Shaping a minibinder for an ArsR-type protein

The starting design is an 87-residue minibinder that lays two helices against its target, an HTH ArsR-type domain-containing protein from Chloroflexota.

Target: MKRKTIDTVEFAKALADETRQKIMAICCCRELSVNEIVEALDVTQPTVSHHLAILKRAGLVHTERRGKQVLYTLNQESLVDGCCQVAVVFAPEVEVGIRLKE

Starting design: PLKELRKELAELTLAQAELVVEFAKEDFPEEYQLKFFKNLEKVMSLVYKALKKFNDEEALEEIIEELRKTIKEIEKDLEEEKKKLKQ

The predicted pose of the binder on its target:
């Protein structure tokens, strides 16, 4: 399975935390290890790991193994797709063509 | 009626998704990145409230008004930040 379908409620819940918002922000255009996220946010490693697990379960971060480290980056496609899926819940007839193209 | 309100909610949510796409195109300063994701949470909190009020016409009208205001502010801020990067 290359892509997970995100549940609309789980998507909204994953965004509804200040620490997860900060993690998404710093991982938006960069690949970061857990230790780098800890340093950037000045939050404990267990807390960061907990929130990364939530984001990963919701499909909002990618993981990539680089040597012995796991690097995290924001899944921008999943973030856009999540918004689009919520839009369809409100109005199933609405056209959804928003993609990270280019 | 509720159908039109729900359509507008969908369009506002898609407008926010487009702002995410535009945000993702640039490597903005960290201070702005944090502001963007804080504002995104504000939008999604309103959207989530609308999901809970799916059949409440008056509640949806109030949420739509706040969403319009919030998304317009995000769009304005993003455009200003993009101009700063194009120096």
């Amino acid at each position: 399975m290359k892509r997970k379908t995100i549940d609309t409620v789980e998507f909204a819940k994953a965004l509804a935390d200040e620490t997860r918002q900060k993690i998404m922000a710093i991982c938006c255009c960069r690949e970061l290890s857990v230790n780098e996220i800890v340093e950037a946010l000045d939050v404990t490693q267990p807390t960061v790991s907990h929130h990364l697990a939530i984001l990963k379960r919701a499909g909002l971060v990618h993981t990539e193994r680089r040597g012995k480290q796991v690097l995290y980056t924001l899944n921008q496609e999943s973030l856009v797709d999540g918004c689009c899926q919520v839009a369809v819940v409100f109005a199933p007839e609405v056209e959804v063509g928003i993609r990270l193209k280019e | 009626p509720l159908k039109e309100l729900r359509k507008e909610l969908a369009e506002l949510t898609l407008a926010q998704a487009e702002l995410v796409v535009e945000f993702a195109k640039e490597d903005f300063p960290e201070e702005y990145q944090l502001k963007f994701f804080k504002n995104l949470e504000k939008v999604m909190s309103l959207v989530y409230k609308a999901l809970k009020k799916f059949n409440d016409e008056e509640a949806l009208e109030e949420i739509i008004e706040e969403l319009r205001k919030t998304i317009k502010e995000i769009e304005k801020d993003l455009e200003e930040e993009k101009k700063k990067l194009k120096q």

The interface is mostly nonpolar. The binder's first helix runs along the target's helical stretch from Leu79 to Phe90 and reaches the loop beyond it. Its second helix crosses target residues from Val9 to Ala25 and also meets Phe90. All structures and binding effects here are computed, with nothing measured in a laboratory. Each mutant is built on and compared with the template, the best design so far. Mutated positions always belong to the binder.

Q: What happens with arginine in place of Leu51, on the second helix?

A: Predicted binding is reduced. Leucine rests against the target's Val89 and Phe90. Arginine keeps both contacts and adds a hydrogen bond to the target's Thr8, but that may not repay the cost of bringing a charge near a greasy patch.

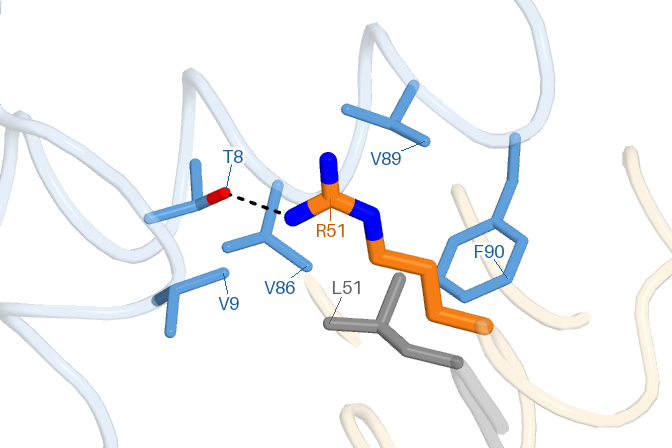
Arginine (orange, new) in place of Leu51 (gray, old), with target residues including Thr8, Val89 and Phe90 in blue. In every panel, a dashed line is a polar contact in that particular model; only those that persist from model to model count as bonds in the text.

Q: How does phenylalanine fare in place of Ala17, on the first helix?

A: Predicted affinity decreases sharply, and the mutant has no reliable bound arrangement. Alanine only grazes the target's Val80, Cys83 and Ile98, but light contact need not mean there is room for a ring.

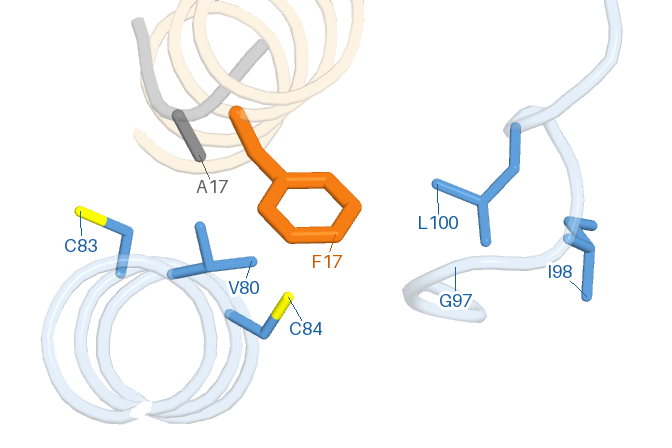
Phenylalanine in place of Ala17, near the target's Val80, Cys83 and Ile98.

Q: What about isoleucine in place of Leu51?

A: Predicted binding is essentially unchanged, and the template stays. Isoleucine meets the same target residues, Val89 and Phe90, while the binder's Met44 picks up the target's Val86. Nonpolar character seems to matter more here than where the side chain branches.

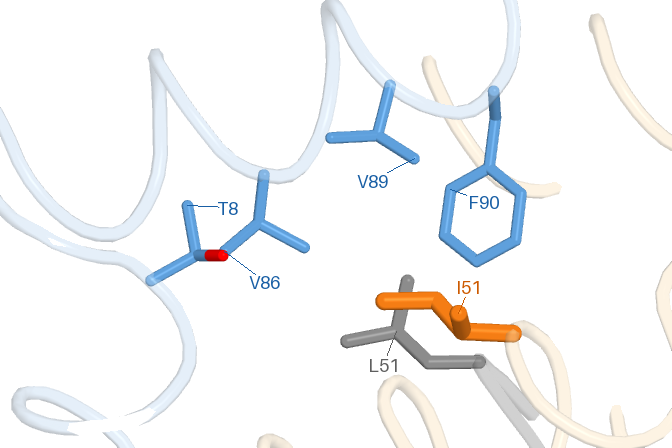
Isoleucine in place of Leu51, beside the target's Val89 and Phe90.

Q: What does leucine do in place of Ala10, on the first helix?

A: It greatly reduces predicted binding. Alanine sits against the target's Ala87 and Val94, whereas the mutant cannot be placed with confidence. That leaves no dependable contacts to explain the loss.

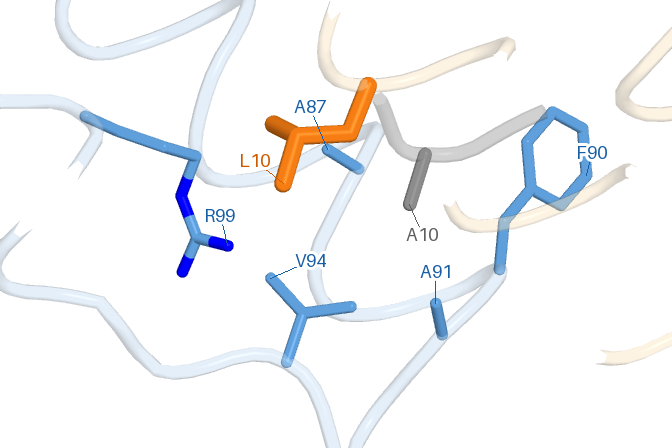
Leucine in place of Ala10, near the target's Ala87 and Val94.

Q: And arginine in place of Ala17?

A: Predicted affinity falls steeply. Arginine presses on the target's Val80, Cys83 and Cys84, and the binder's Leu14 loses the target's Ile98. Since a charged chain and an aromatic ring both fare badly, bulk is the likely shared problem.

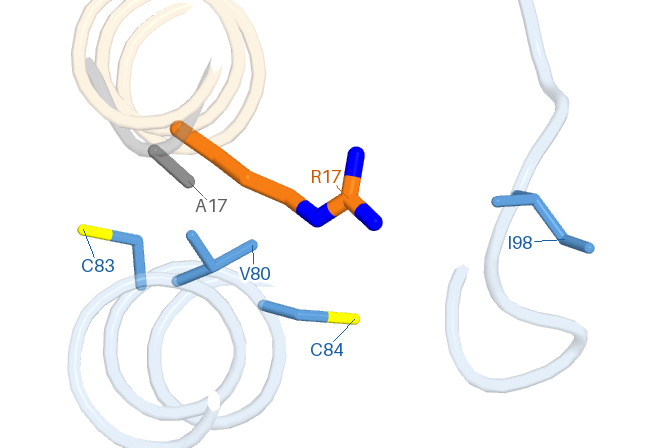
Arginine in place of Ala17, among the target's Val80, Cys83, Cys84 and Ile98.

Q: Suppose arginine in place of Ala17 comes with valine in place of Phe37, on the second helix?

A: Predicted binding is again far below the template's, with no trustworthy placement. Phe37 normally spans the target's Gln21, Met24, Ala25, Leu74 and Leu79, a surface valine could hardly cover. Arginine is already costly alone, however, so valine's share is unknown.

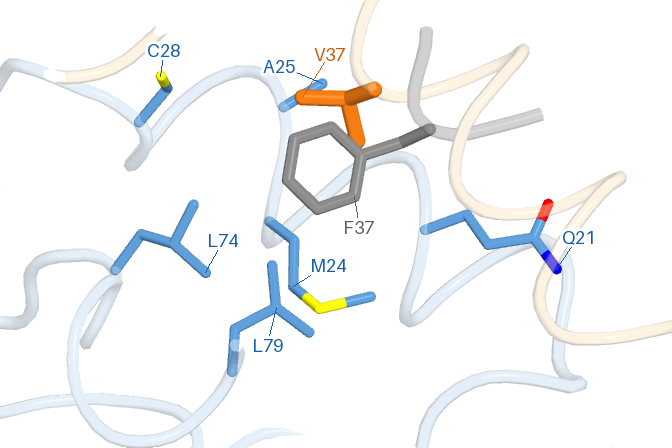
Valine in place of Phe37, near the target's Gln21, Met24, Ala25, Leu74 and Leu79.

Q: What follows from tyrosine in place of Ala10, together with asparagine in place of Phe54, in the loop after the second helix?

A: Predicted affinity hardly moves, so the template is retained. Tyrosine keeps the target's Ala87 and trades Val94 for Phe90, Ala91 and Pro92, while asparagine gives up phenylalanine's contact with Phe90. Contacts shift along the first helix too, with the binder's Leu14 leaving the target's Cys84 and Ala87. Gains and losses may cancel, but the two mutations cannot be judged separately.

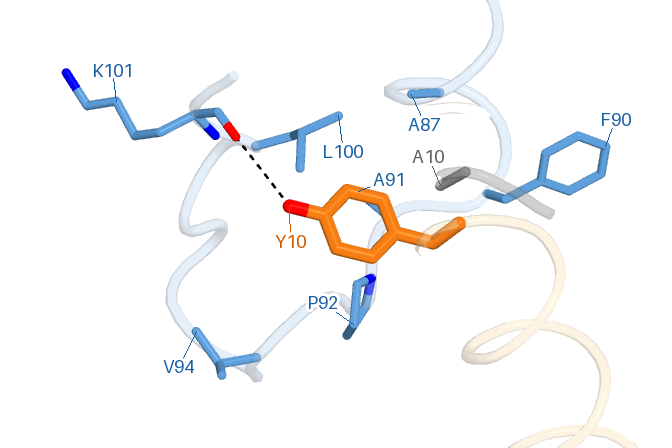
Tyrosine in place of Ala10, beside the target's Ala87, Phe90, Ala91 and Pro92.

Q: How about phenylalanine in place of Ala50, on the second helix?

A: A large drop in predicted binding follows, and the mutant's position on the target becomes uncertain. Alanine lies directly against the target's Phe90, where a second ring probably lacks space.

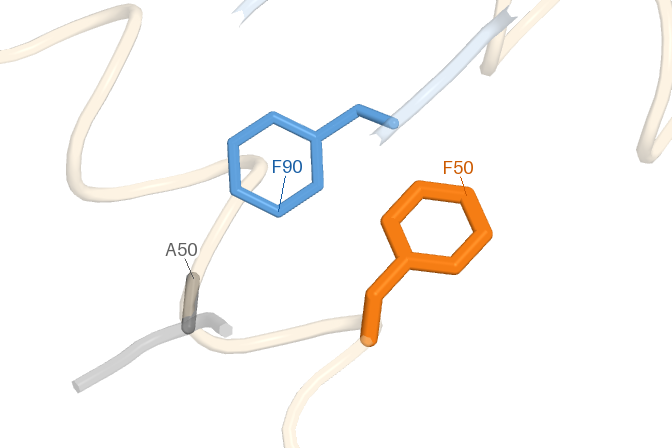
Phenylalanine in place of Ala50, with the mutant laid onto the earlier design's pose beside the target's Phe90.

Q: What comes of isoleucine in place of Val20 and histidine in place of Phe23, both on the first helix?

A: Predicted binding is greatly improved, and this mutant becomes the template. Isoleucine keeps valine's contacts with the target's Leu79 and Val80, while histidine only brushes Cys28, which phenylalanine lay against. On the second helix, Phe37 trades the target's Leu79 for Cys28, Glu41 gains the target's Asp17, and Met44 gains its Ala12. The binder's Arg6 and Ala24 lose their contacts. Isoleucine's extra carbon may fill the nonpolar site better, or histidine may let the helices settle differently; neither is tested alone.

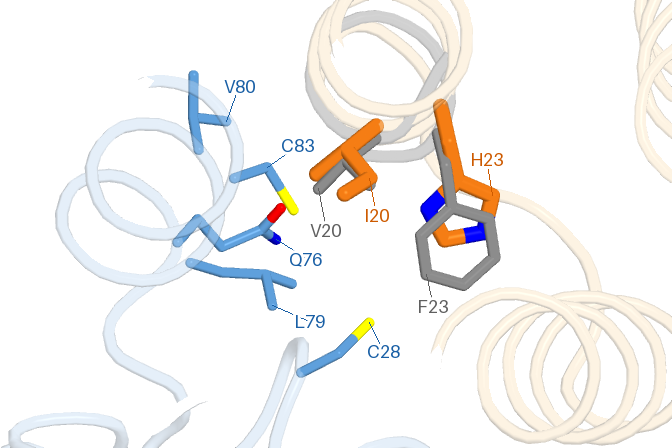
Isoleucine in place of Val20 and histidine in place of Phe23, with the target's Cys28, Leu79 and Val80.

Q: What is the effect of isoleucine in place of Ala10 with valine in place of Leu14, also on the first helix?

A: Predicted affinity decreases markedly, and no convincing complex forms in the model. In the template, Ala10 touches the target's Ala87, and Leu14 reaches Cys84, Ala87, Val94, Val96 and Arg99. Valine has less reach, and both newcomers branch near the backbone, which helices tend to disfavor. Either could be responsible.

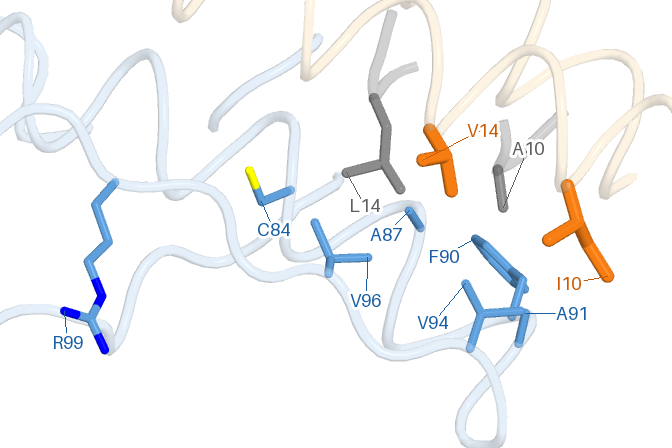
Isoleucine in place of Ala10 and valine in place of Leu14, near the target's Cys84, Ala87, Val94 and Val96.

Q: Does anything change with lysine in place of Glu11, on the first helix?

A: Predicted affinity increases, and lysine joins the template. Neither side chain makes lasting contact with the target, so contacts do not explain the gain. A longer-range effect of reversing the charge is one possibility.

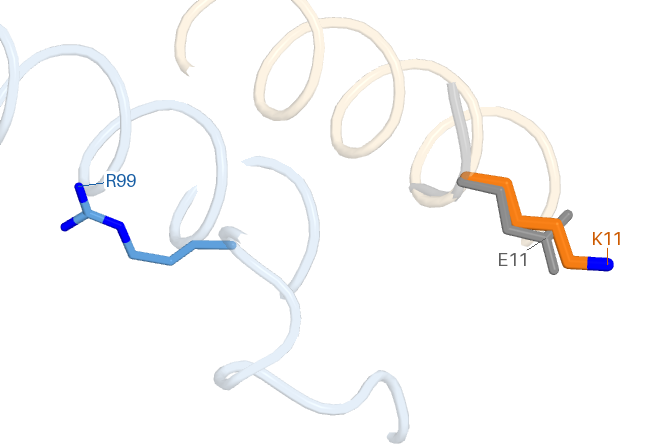
Lysine in place of Glu11, shown with the target's Arg99.

Q: How does the template respond to phenylalanine in place of Ala10?

A: Predicted binding is much reduced. The binder shifts, and the ring finds no stable partner where alanine touched the target's Ala87. The binder's Thr13 loses the target's Cys83, and Leu14 loses Cys84 and Ile98. Size alone is an incomplete explanation, since tyrosine is tolerated here on the starting design when paired with Asn54.

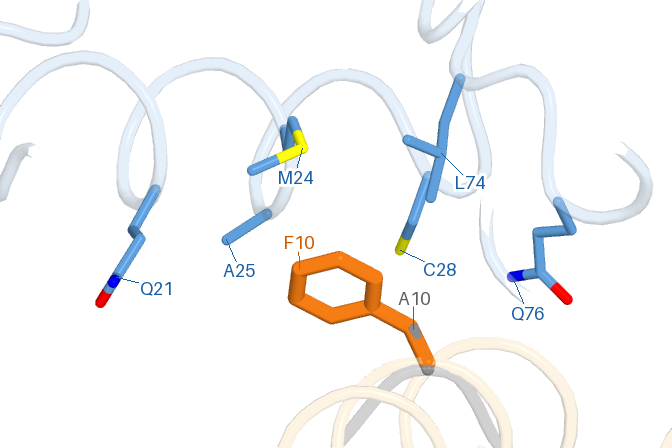
Phenylalanine in place of Ala10, with the old binder laid onto the new pose and the target's Gln21, Met24, Ala25, Cys28, Leu74 and Gln76 drawn.

Q: What happens with phenylalanine in place of Ile20?

A: Predicted affinity decreases by a wide margin. The ring keeps the target's Leu79 but leaves Val80 for Leu74 and Gln76. This suggests a site shaped for a compact branched side chain such as valine or isoleucine.

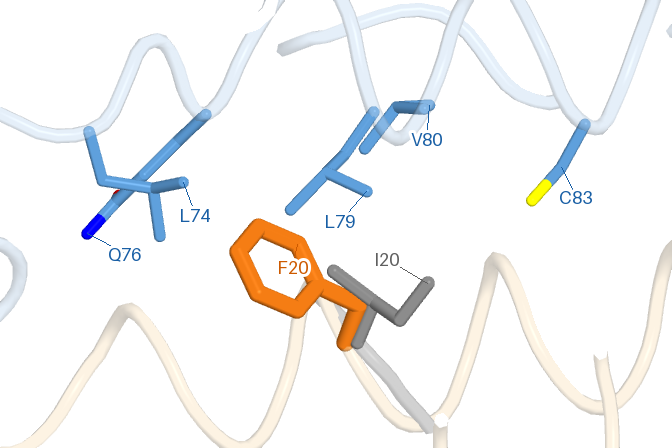
Phenylalanine in place of Ile20, among the target's Leu74, Gln76, Leu79 and Val80.

Q: And glutamine in place of Leu40, on the second helix?

A: Predicted binding is improved, and the mutation is carried forward. Leucine touches the target's Leu79, whereas glutamine lies against the target's Gln21 and hydrogen-bonds to it. The binder's Leu34 loses the target's Ala25. Pairing two uncharged amides plausibly outweighs the lost nonpolar contacts.

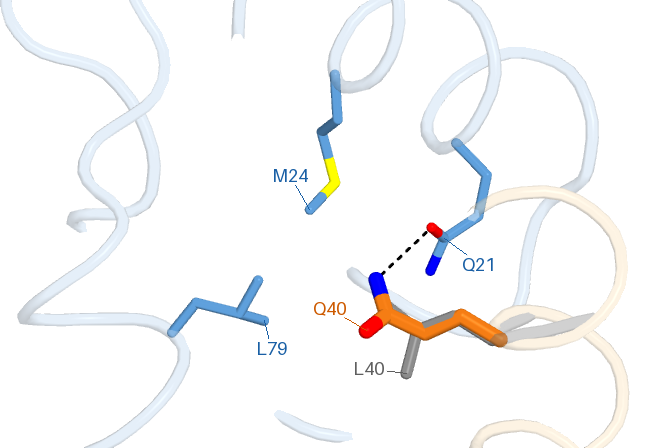
Glutamine in place of Leu40, with the target's Gln21, Met24 and Leu79.

Q: What about asparagine in place of Glu41 with histidine in place of Ser45, both on the second helix?

A: The pair lowers predicted affinity. Glutamate lies against the target's Ala16, Asp17 and Gln21; asparagine keeps the last two and hydrogen-bonds to the Asp17 backbone. Histidine bonds to the backbone of Ala16, which serine scarcely reaches. The binder's Met44 also gains Ala16, while Arg6, in contact with the target's Phe90 in this template, loses it. The new bonds may merely replace bonds to water, though the cause of the decline is unclear.

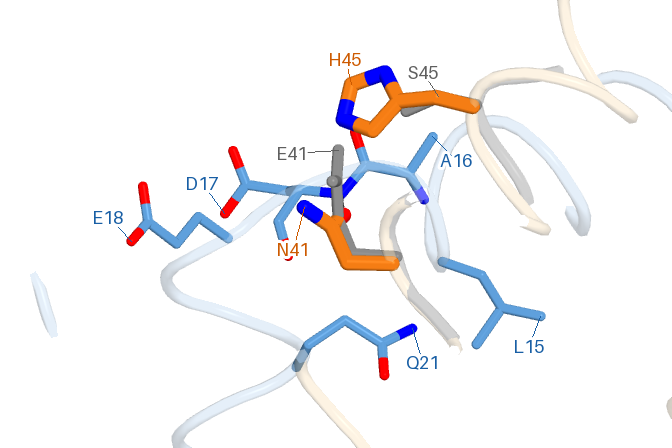
Asparagine in place of Glu41 and histidine in place of Ser45, beside the target's Ala16, Asp17 and Gln21.

Q: How does leucine fare in place of Ala50?

A: Predicted binding is strongly reduced. Leucine still touches the target's Phe90, and the binder's Leu51 gains Val89, so lost contacts are not the explanation. Together with the phenylalanine result, this points to crowding.

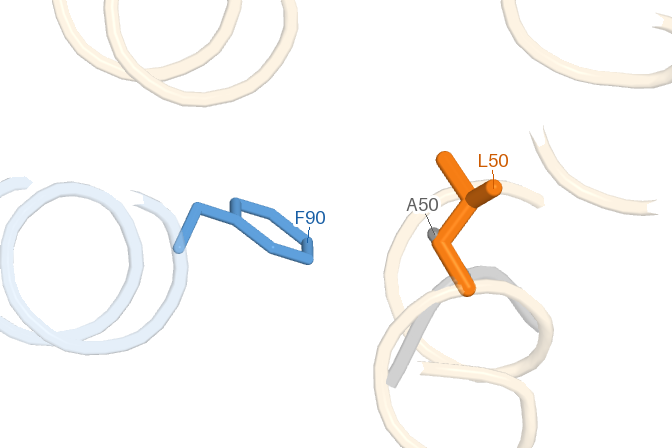
Leucine in place of Ala50, against the target's Phe90.

The best design overall carries lysine in place of Glu11, isoleucine in place of Val20, histidine in place of Phe23 and glutamine in place of Leu40. Its interface is modelled with confidence, and its predicted binding is far better than the starting design's.

Final design: PLKELRKELAKLTLAQAELIVEHAKEDFPEEYQLKFFKNQEKVMSLVYKALKKFNDEEALEEIIEELRKTIKEIEKDLEEEKKKLKQ

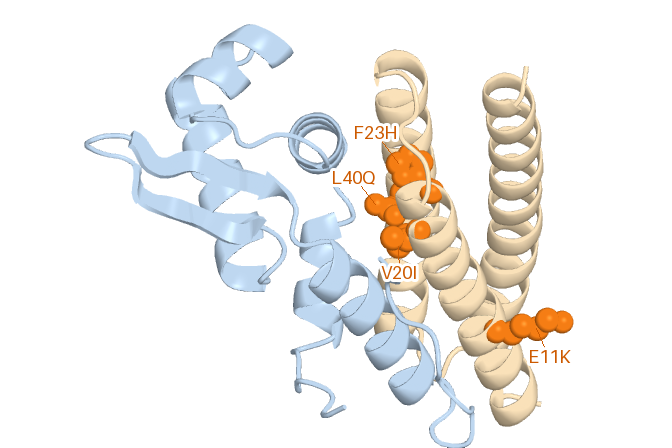
The final complex, with the target pale blue, the binder pale orange and the side chains that differ from the start as orange spheres.

Against this target, the predictions favor a close-fitting, largely nonpolar face. The binder's Leu9, Val47, Ala50, Leu51 and Phe54 gather around the target's Phe90, with leucine or isoleucine suiting position 51. Thr13 and Leu14 cover the target's Cys83 to Ala87, while Phe37 and Met44 supply broad nonpolar contacts along the second helix, though these four are never mutated alone.

The predictions also favor a compact branched residue at binder position 20 against the target's Leu79 and Val80, best as isoleucine paired with His23. They prefer glutamine at 40, facing the target's Gln21, and lysine at 11. Alanine is the favored choice at 17 and 50, and the safest at 10. They argue against bulk at 17 or 50, a phenylalanine ring at 20, arginine at 51, and assuming that an added hydrogen bond is a gain.